A nanobody against a Mycoplasmopsis columbina PTS transporter

The starting design is a nanobody whose CDR2 and CDR3 loops rest against the strands and a nearby helix of its target, a PTS glucose-glucoside (Glc) family transporter from Mycoplasmopsis columbina. All structures and binding outcomes here are computer predictions, not measurements.

Target sequence, possibly a single domain: MKAKDKLLIGFYTVITLGLCWVYWKKQTKKKSIEEVKNQELPKYINLDELILLLGGKENIKSINSSLSNLKLEINNRSLVETKKLSELKYVSGIMAGDKKISLVVGDDATVIAKELSKKII

Starting nanobody: QVQLVESGGGLVQAGGSLRLSCAASGRTISSYNMGWFRQAPGKEREIVGAILAKNGFTLYADSVRGRVTISRDYAQNTVYLQMNSLKPEDTAVYYCAAAEAFNKGDLSEPETYDYWGQGTQVTVSS

Predicted structure:
Amino acid sequence: MKAKDKLLIGFYTVITLGLCWVYWKKQTKKKSIEEVKNQELPKYINLDELILLLGGKENIKSINSSLSNLKLEINNRSLVETKKLSELKYVSGIMAGDKKISLVVGDDATVIAKELSKKII
Amino acid sequence: QVQLVESGGGLVQAGGSLRLSCAASGRTISSYNMGWFRQAPGKEREIVGAILAKNGFTLYADSVRGRVTISRDYAQNTVYLQMNSLKPEDTAVYYCAAAEAFNKGDLSEPETYDYWGQGTQVTVSS
Repeated sequence: MKAKDKLLIGFYTVITLGLCWVYWKKQTKKKSIEEVKNQELPKYINLDELILLLGGKENIKSINSSLSNLKLEINNRSLVETKKLSELKYVSGIMAGDKKISLVVGDDATVIAKELSKKII
Repeated sequence: QVQLVESGGGLVQAGGSLRLSCAASGRTISSYNMGWFRQAPGKEREIVGAILAKNGFTLYADSVRGRVTISRDYAQNTVYLQMNSLKPEDTAVYYCAAAEAFNKGDLSEPETYDYWGQGTQVTVSS
């Protein structure tokens, strides 16, 4: 193997390692930027269905979230389909009072409250 | 089938604290949504709070929110109701109730629950 061939292999090795390092550094920086926490509404959550089961958007007076609970103030309790609400896939539990309904929806509580407020208001 | 026995009731002064226990036997509490109810004389039985079987999340009635905590001990097969800042209006018989975890109903409704304890008296004096 000639000395010229060894130098050429070393030159290409340095260039490819440099390009890999640049690519790796760019990917690492891209990963850091993409760690921004964005919460999107899961596709299996149908807000139009949720509003209908709550008695329509005019029946919803206020919307709040707390940890894993979606807390709703309502005008007319008799319009609320509590059994159907409890059967929703993303609802683990329901406690319905005269003016307030609490739904246990897990980690999605904040995003559901946010997106539901956009549709009501 | 599960049997539920409440204990820890008694007389306490206003501002005091009390912990109620609900000991379950026959089945593990992991299979049930567990609720605490209370009934004052001449009133209907009302929800105090509940704990979900599957994920352990809790729900509380507004009348007691911030003053009560429900917890579980699987080794003792027991559910607890910790009550703080007690008021004379908290005077009632307190009941523990269990509903099958896949029975998806309103946890504030007594008819959602299949099994009930005998109750324990809590009296809060001024």

Numbering runs sequentially along each chain, without an antibody scheme. In CDR2, Leu52, Phe57 and Leu59 gather around target Val104, while CDR3 hydrogen-bonds to the target's backbone. From the framework, Ile47 lies against target Met95 and Asp62 forms a salt bridge with target Lys100.

Trial 1 combines p.Leu59Tyr and p.Lys104Arg. Leu59 touches target Met95, Ser102 and Val104, and Lys104 hydrogen-bonds to the backbone of target Ser86, Leu88 and Val91. The pair is predicted to be strongly deleterious. No reliable binding arrangement emerges, perhaps because one or both larger side chains fit poorly.

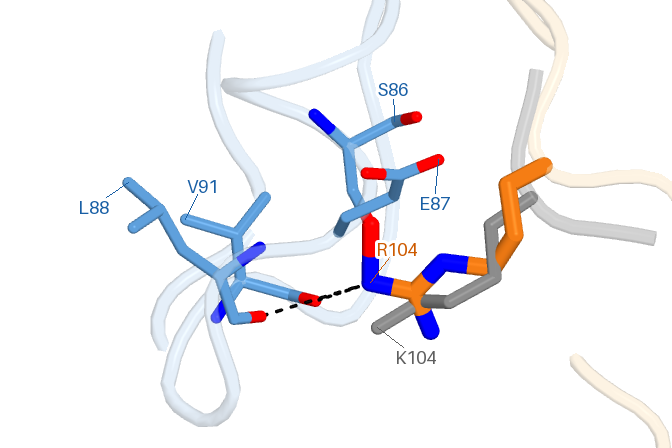
Binder p.Lys104Arg near target Ser86, Leu88 and Val91, with the old side chain gray, the new one orange and target residues blue. Here and below, any dashes link polar atoms that lie close in one sampled model; the text follows the consensus of the predictions, so the two can differ.

Trial 2 makes p.Asn55Gly, p.Leu59Tyr, p.Lys104Tyr and p.Asp106Val. Besides the Leu59 and Lys104 contacts, this involves Asn55, which grazes target Ser92, and Asp106, which pairs with target Arg77 and bonds to the target's Ala96 backbone. The predicted effect is severely deleterious. The nanobody cannot be placed with confidence, plausibly because tyrosine and valine cannot reproduce the bonds of the charged CDR3 side chains.

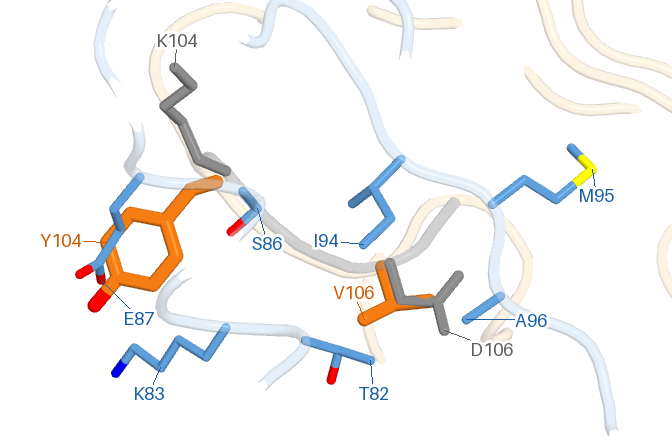
Binder p.Lys104Tyr and p.Asp106Val, overlaid on the earlier pose near target Ser86 and Ala96.

Trial 3 introduces p.Phe57Glu and p.Leu107Glu. Phe57 rests on target Ser68 and Val104, and Leu107 bonds backbone to backbone with target Ile94. These mutations are predicted to be highly deleterious. The complex becomes uncertain, and the cost of burying carboxylates against nonpolar surface is a likely cause.

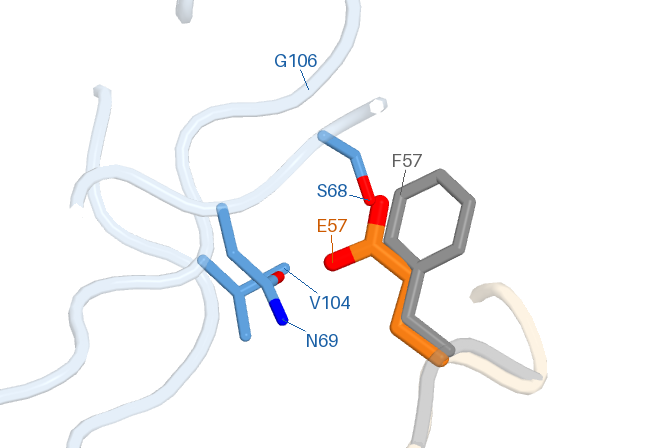
Binder p.Phe57Glu, overlaid on the earlier pose near target Ser68 and Val104.

Trial 4 brings together p.Asn55Gly, p.Phe57Arg, p.Lys104Tyr and p.Asp106Val, altering residues that meet target Ser92, Val104, Ser86 and Arg77, respectively. The set is predicted to be sharply deleterious. It yields no dependable pose, and its CDR3 mutations, shared with trial 2, are again suspects.

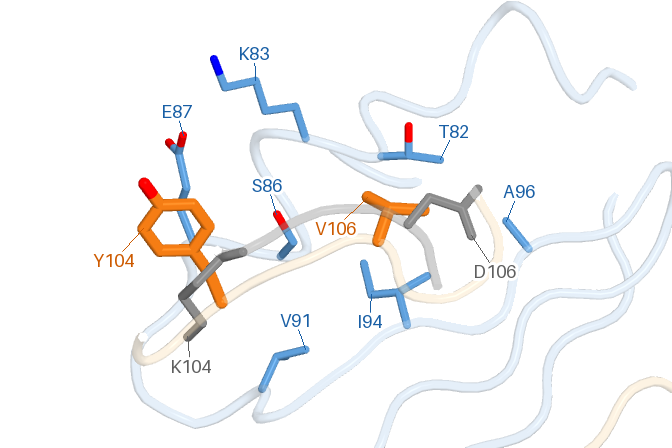
Binder p.Asp106Val and p.Lys104Tyr beside target Ser86, Val91 and Ala96.

Trial 5 applies p.Phe57Gln and p.Leu107Met, replacing the ring on target Ser68 and Val104 and the leucine bonded to target Ile94. This is predicted to be beneficial, and both mutations pass into the best design so far. Gln57 keeps the packing and adds a hydrogen bond to target Ser68, while Met107 preserves the backbone bond. Packing of Leu52 against target Gly93 and of Asp106 against target Ala96 is lost. A neutral amide may suit the partly polar site around position 57, though either mutation could supply the gain.

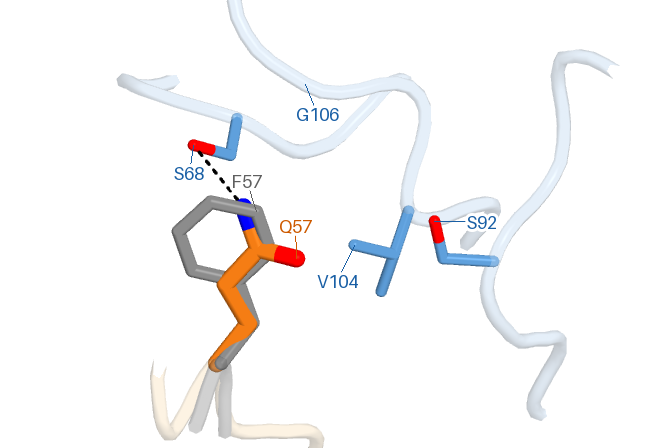
Binder p.Phe57Gln beside target Ser68 and Val104.

Trial 6 tests p.Ala50Pro, p.Leu52Phe, p.Leu59Pro and p.Gly105Ser. Ala50 brushes target Met95, Gly105 brushes target Ser86 and Ile94, and both leucines contact target Val104. The prediction is strongly deleterious. Both prolines touch target Met95, but Pro59 loses target Ile94 and Val104, Phe52 trades target Ser92 for Gly93, and Ser105 makes little contact. Binder Thr58 also loses its backbone hydrogen bond to target Asn69, suggesting that proline distorts this stretch of CDR2.

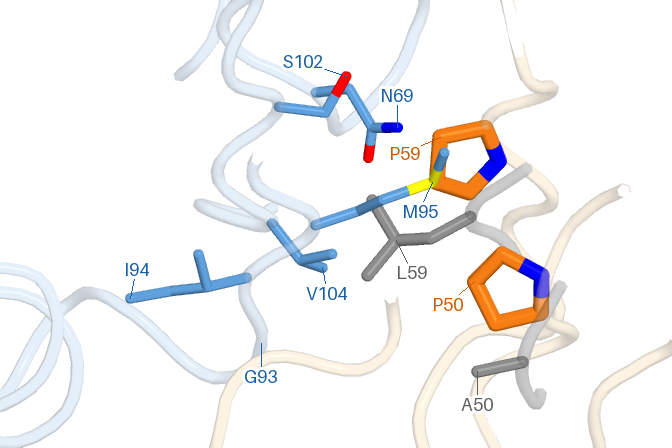
Binder p.Leu59Pro and p.Ala50Pro near target Asn69, Met95 and Val104.

Trial 7 comprises p.Ala50Asn, p.Leu52His, p.Gln57Phe and p.Lys104Asn. On the target, Ala50 skims Met95, Leu52 covers Ser92 and Val104, Gln57 bonds to Ser68, and Lys104 reaches the Leu88 and Val91 backbone. Together the changes are predicted to be very deleterious. No convincing complex forms. Asparagine may be too short to replace lysine, and polar groups at 50 and 52 may suit their nonpolar neighbors poorly.

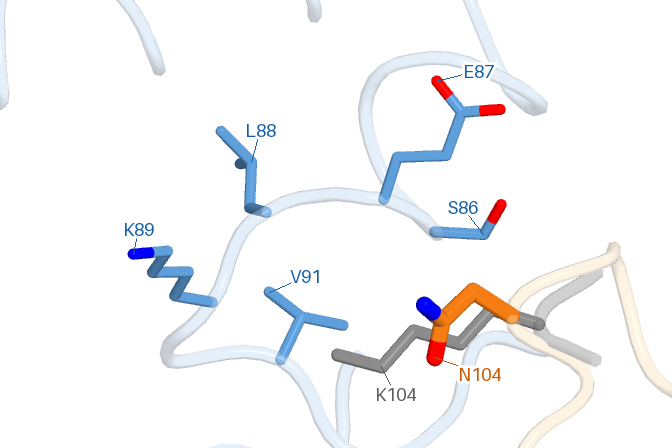
Binder p.Lys104Asn, overlaid on the earlier pose near target Ser86, Leu88 and Val91.

Trial 8 pairs p.Ala50Val with p.Leu59Pro. Both original residues face target Met95, the alanine only lightly. A severely deleterious effect is predicted. The pose is unresolved, but as in trial 6, proline at 59 may disturb the backbone.

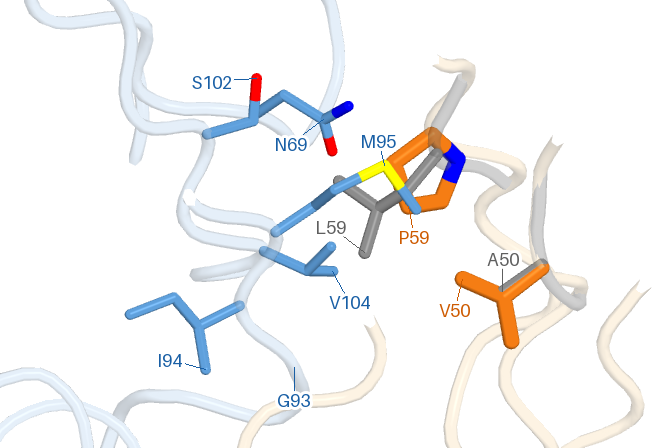
Binder p.Leu59Pro and p.Ala50Val, overlaid on the earlier pose near target Met95 and Val104.

Trial 9 makes p.Leu52Val and p.Ser108Leu. Leu52 lies on target Ser92 and Val104, and Ser108 hydrogen-bonds to the backbone of target Ala96. The combination is predicted to be highly deleterious. With no trustworthy structure, the reasons are tentative: valine has less reach, and leucine puts bulk in place of a small hydroxyl.

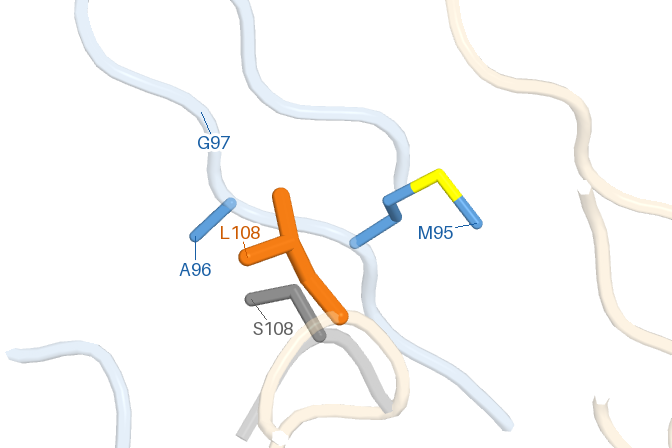
Binder p.Ser108Leu beside target Met95, Ala96 and Gly97.

Trial 10 introduces p.Leu52Ile, p.Gln57Met, p.Leu59Ile and p.Gly105Asn. The old CDR2 residues surround target Val104, with Gln57 bonded to target Ser68, while Gly105 hardly meets the target. The set is predicted to be beneficial, and all four mutations join Met107 in the best design so far.

Ile52 keeps leucine's partners. Met57 gives up the hydrogen bond but extends its packing to target Gly106, Ile59 exchanges target Ile94 for Asn69, and Asn105 hydrogen-bonds to target Lys83. Elsewhere, Asn55 and Lys104 gain bonds to target Ser92 and Ser86, respectively, while Lys104 loses its bond to target Leu88 and Ser108 its bond to target Ala96. Better nonpolar fit and the new link to the helix may both help, but no mutation is isolated.

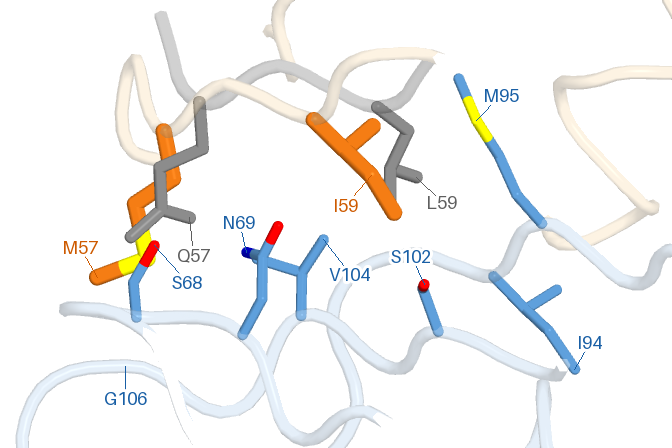
Binder p.Leu59Ile and p.Gln57Met among target Ser68, Asn69, Met95, Val104 and Gly106.

Trial 11 tests p.Ile59Tyr, p.Phe102Lys, p.Lys104Arg and p.Asn105Gly. Ile59 sits on the target's strands, Phe102 has no lasting contact, Lys104 bonds to target Ser86 and Val91, and Asn105 to target Lys83. The result is predicted to be strongly deleterious. Placement is unreliable. Glycine cannot make asparagine's side-chain bond, and the mutations shared with trial 1 may again fit badly.

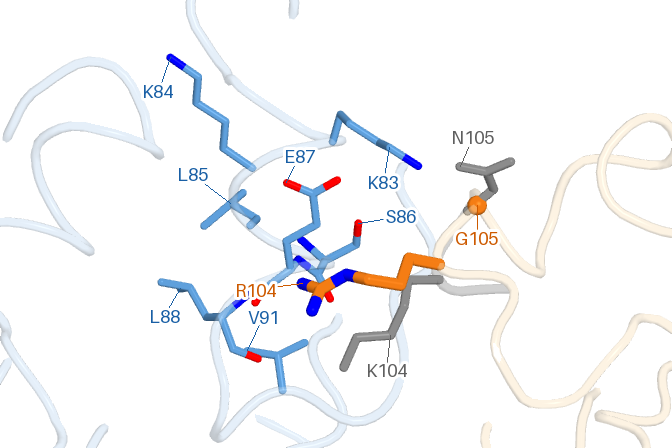
Binder p.Lys104Arg and p.Asn105Gly, overlaid on the earlier pose near target Lys83, Ser86 and Val91.

Trial 12 combines p.Ile52Leu, p.Lys104Tyr, p.Asp106Val and p.Met107Phe. On the target, Ile52 meets Ser92 and Val104, Lys104 meets Ser86 and Val91, Asp106 meets Met95 and Ala96, and Met107 meets Gly93 and Ile94. The change is predicted to be sharply deleterious. No clear pose remains. Since earlier designs accommodate Leu52, the CDR3 mutations are likelier causes.

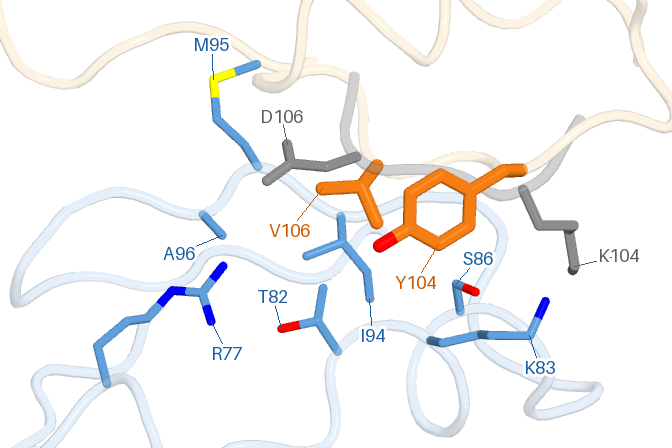
Binder p.Lys104Tyr and p.Asp106Val near target Arg77, Ser86 and Ala96.

Trial 13 applies p.Met57Asn and p.Ile59Tyr. Met57 contacts target Ser68, Val104 and Gly106, and Ile59 contacts target Asn69, Met95, Ser102 and Val104. The prediction is heavily deleterious. The binding geometry is uncertain, but asparagine may cover too little surface while tyrosine crowds its site.

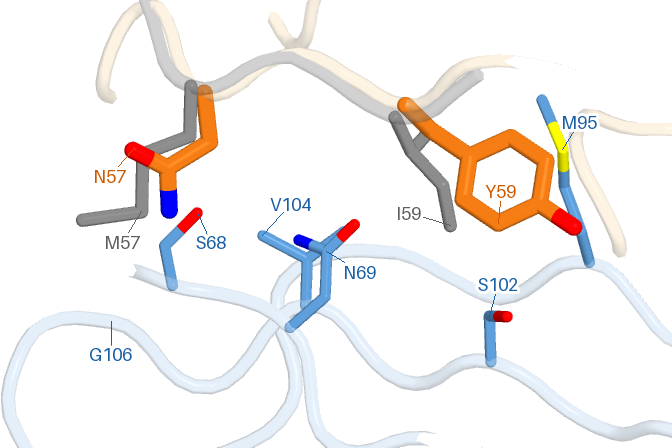
Binder p.Ile59Tyr and p.Met57Asn, overlaid on the earlier pose near target Ser68, Met95 and Val104.

Trial 14 joins p.Ile59Tyr with p.Met107Leu, changing the isoleucine over target Met95 and the methionine against target Gly93 and Ile94. These are predicted to be severely deleterious. The nanobody finds no well-defined position. Because the starting design accommodates Leu107, suspicion falls mainly on Tyr59.

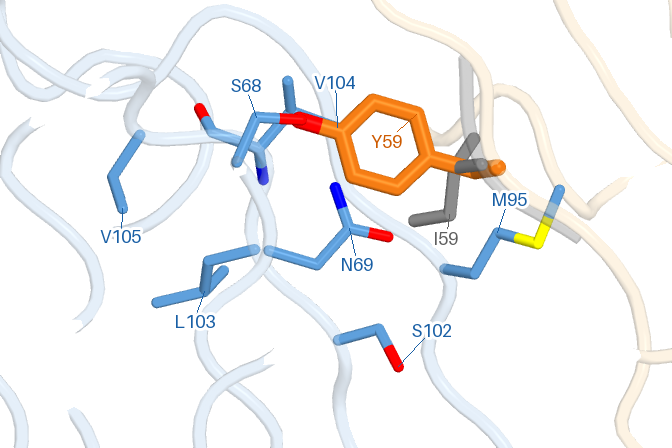
Binder p.Ile59Tyr, overlaid on the earlier pose near target Asn69, Met95, Ser102 and Val104.

Trial 15 makes p.Ile52Leu, p.Ile59Tyr, p.Lys104Tyr and p.Asp106Val. The isoleucines flank target Val104, and the charged residues bond to the target's backbone. A highly deleterious outcome is predicted. No credible complex appears, possibly because CDR2 packing and CDR3 bonding suffer together.

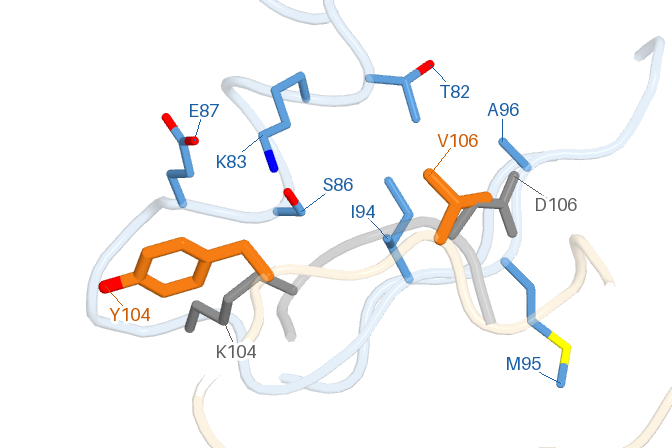
Binder p.Lys104Tyr and p.Asp106Val, overlaid on the earlier pose near target Ser86, Met95 and Ala96.

Trial 16 pairs p.Thr58Gly with p.Ser108Thr. Thr58 bonds through its backbone to target Asn69, and Ser108 rests against target Met95. The pair is predicted to be strongly deleterious. There are no reliable contacts to explain this, though glycine could loosen CDR2 and threonine's extra methyl could lack room.

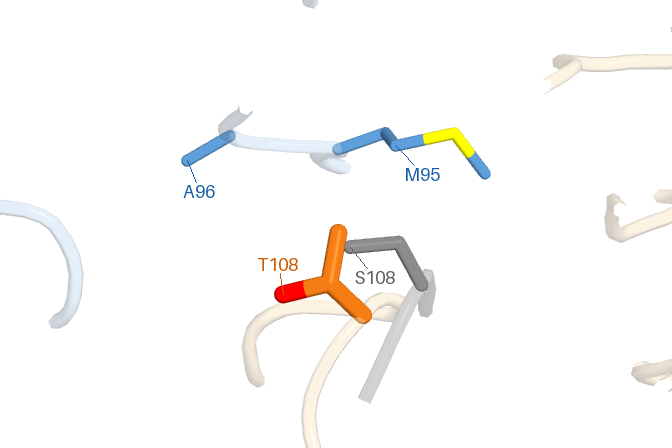
Binder p.Ser108Thr beside target Met95 and Ala96.

The overall best design comes from trial 10 and is predicted to bind far better than the start. It carries p.Leu52Ile, p.Phe57Met, p.Leu59Ile, p.Gly105Asn and p.Leu107Met.

Final nanobody: QVQLVESGGGLVQAGGSLRLSCAASGRTISSYNMGWFRQAPGKEREIVGAIIAKNGMTIYADSVRGRVTISRDYAQNTVYLQMNSLKPEDTAVYYCAAAEAFNKNDMSEPETYDYWGQGTQVTVSS

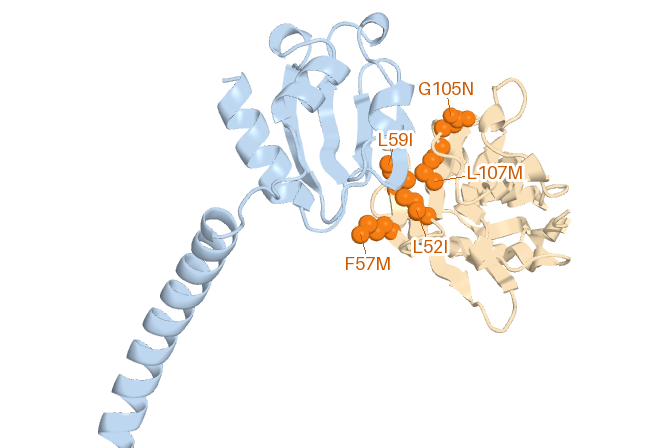
The whole final complex, with the target pale blue, the binder pale orange and side chains that differ from the start as orange spheres.

The predictions favor a binder that covers target Met95 and Val104 with nonpolar, nonaromatic side chains: isoleucine at 52 and 59 and methionine at 57, supported by framework Ile47. Around this patch, they favor polar links from Asn55 to target Ser92, the Thr58 backbone to target Asn69, and Asp62 to target Lys100. In CDR3, they favor Lys104 and Asp106 for bonding to the target's backbone, Asn105 for reaching target Lys83, flexible Met107 alongside target Ile94, and a small serine at 108.

They disfavor designs with tyrosine or proline at binder position 59, charge at 57 or 107, extra bulk at 108, or replacements for Lys104 and Asp106. Every mutation is tested alongside others, so these preferences are inferences from combinations.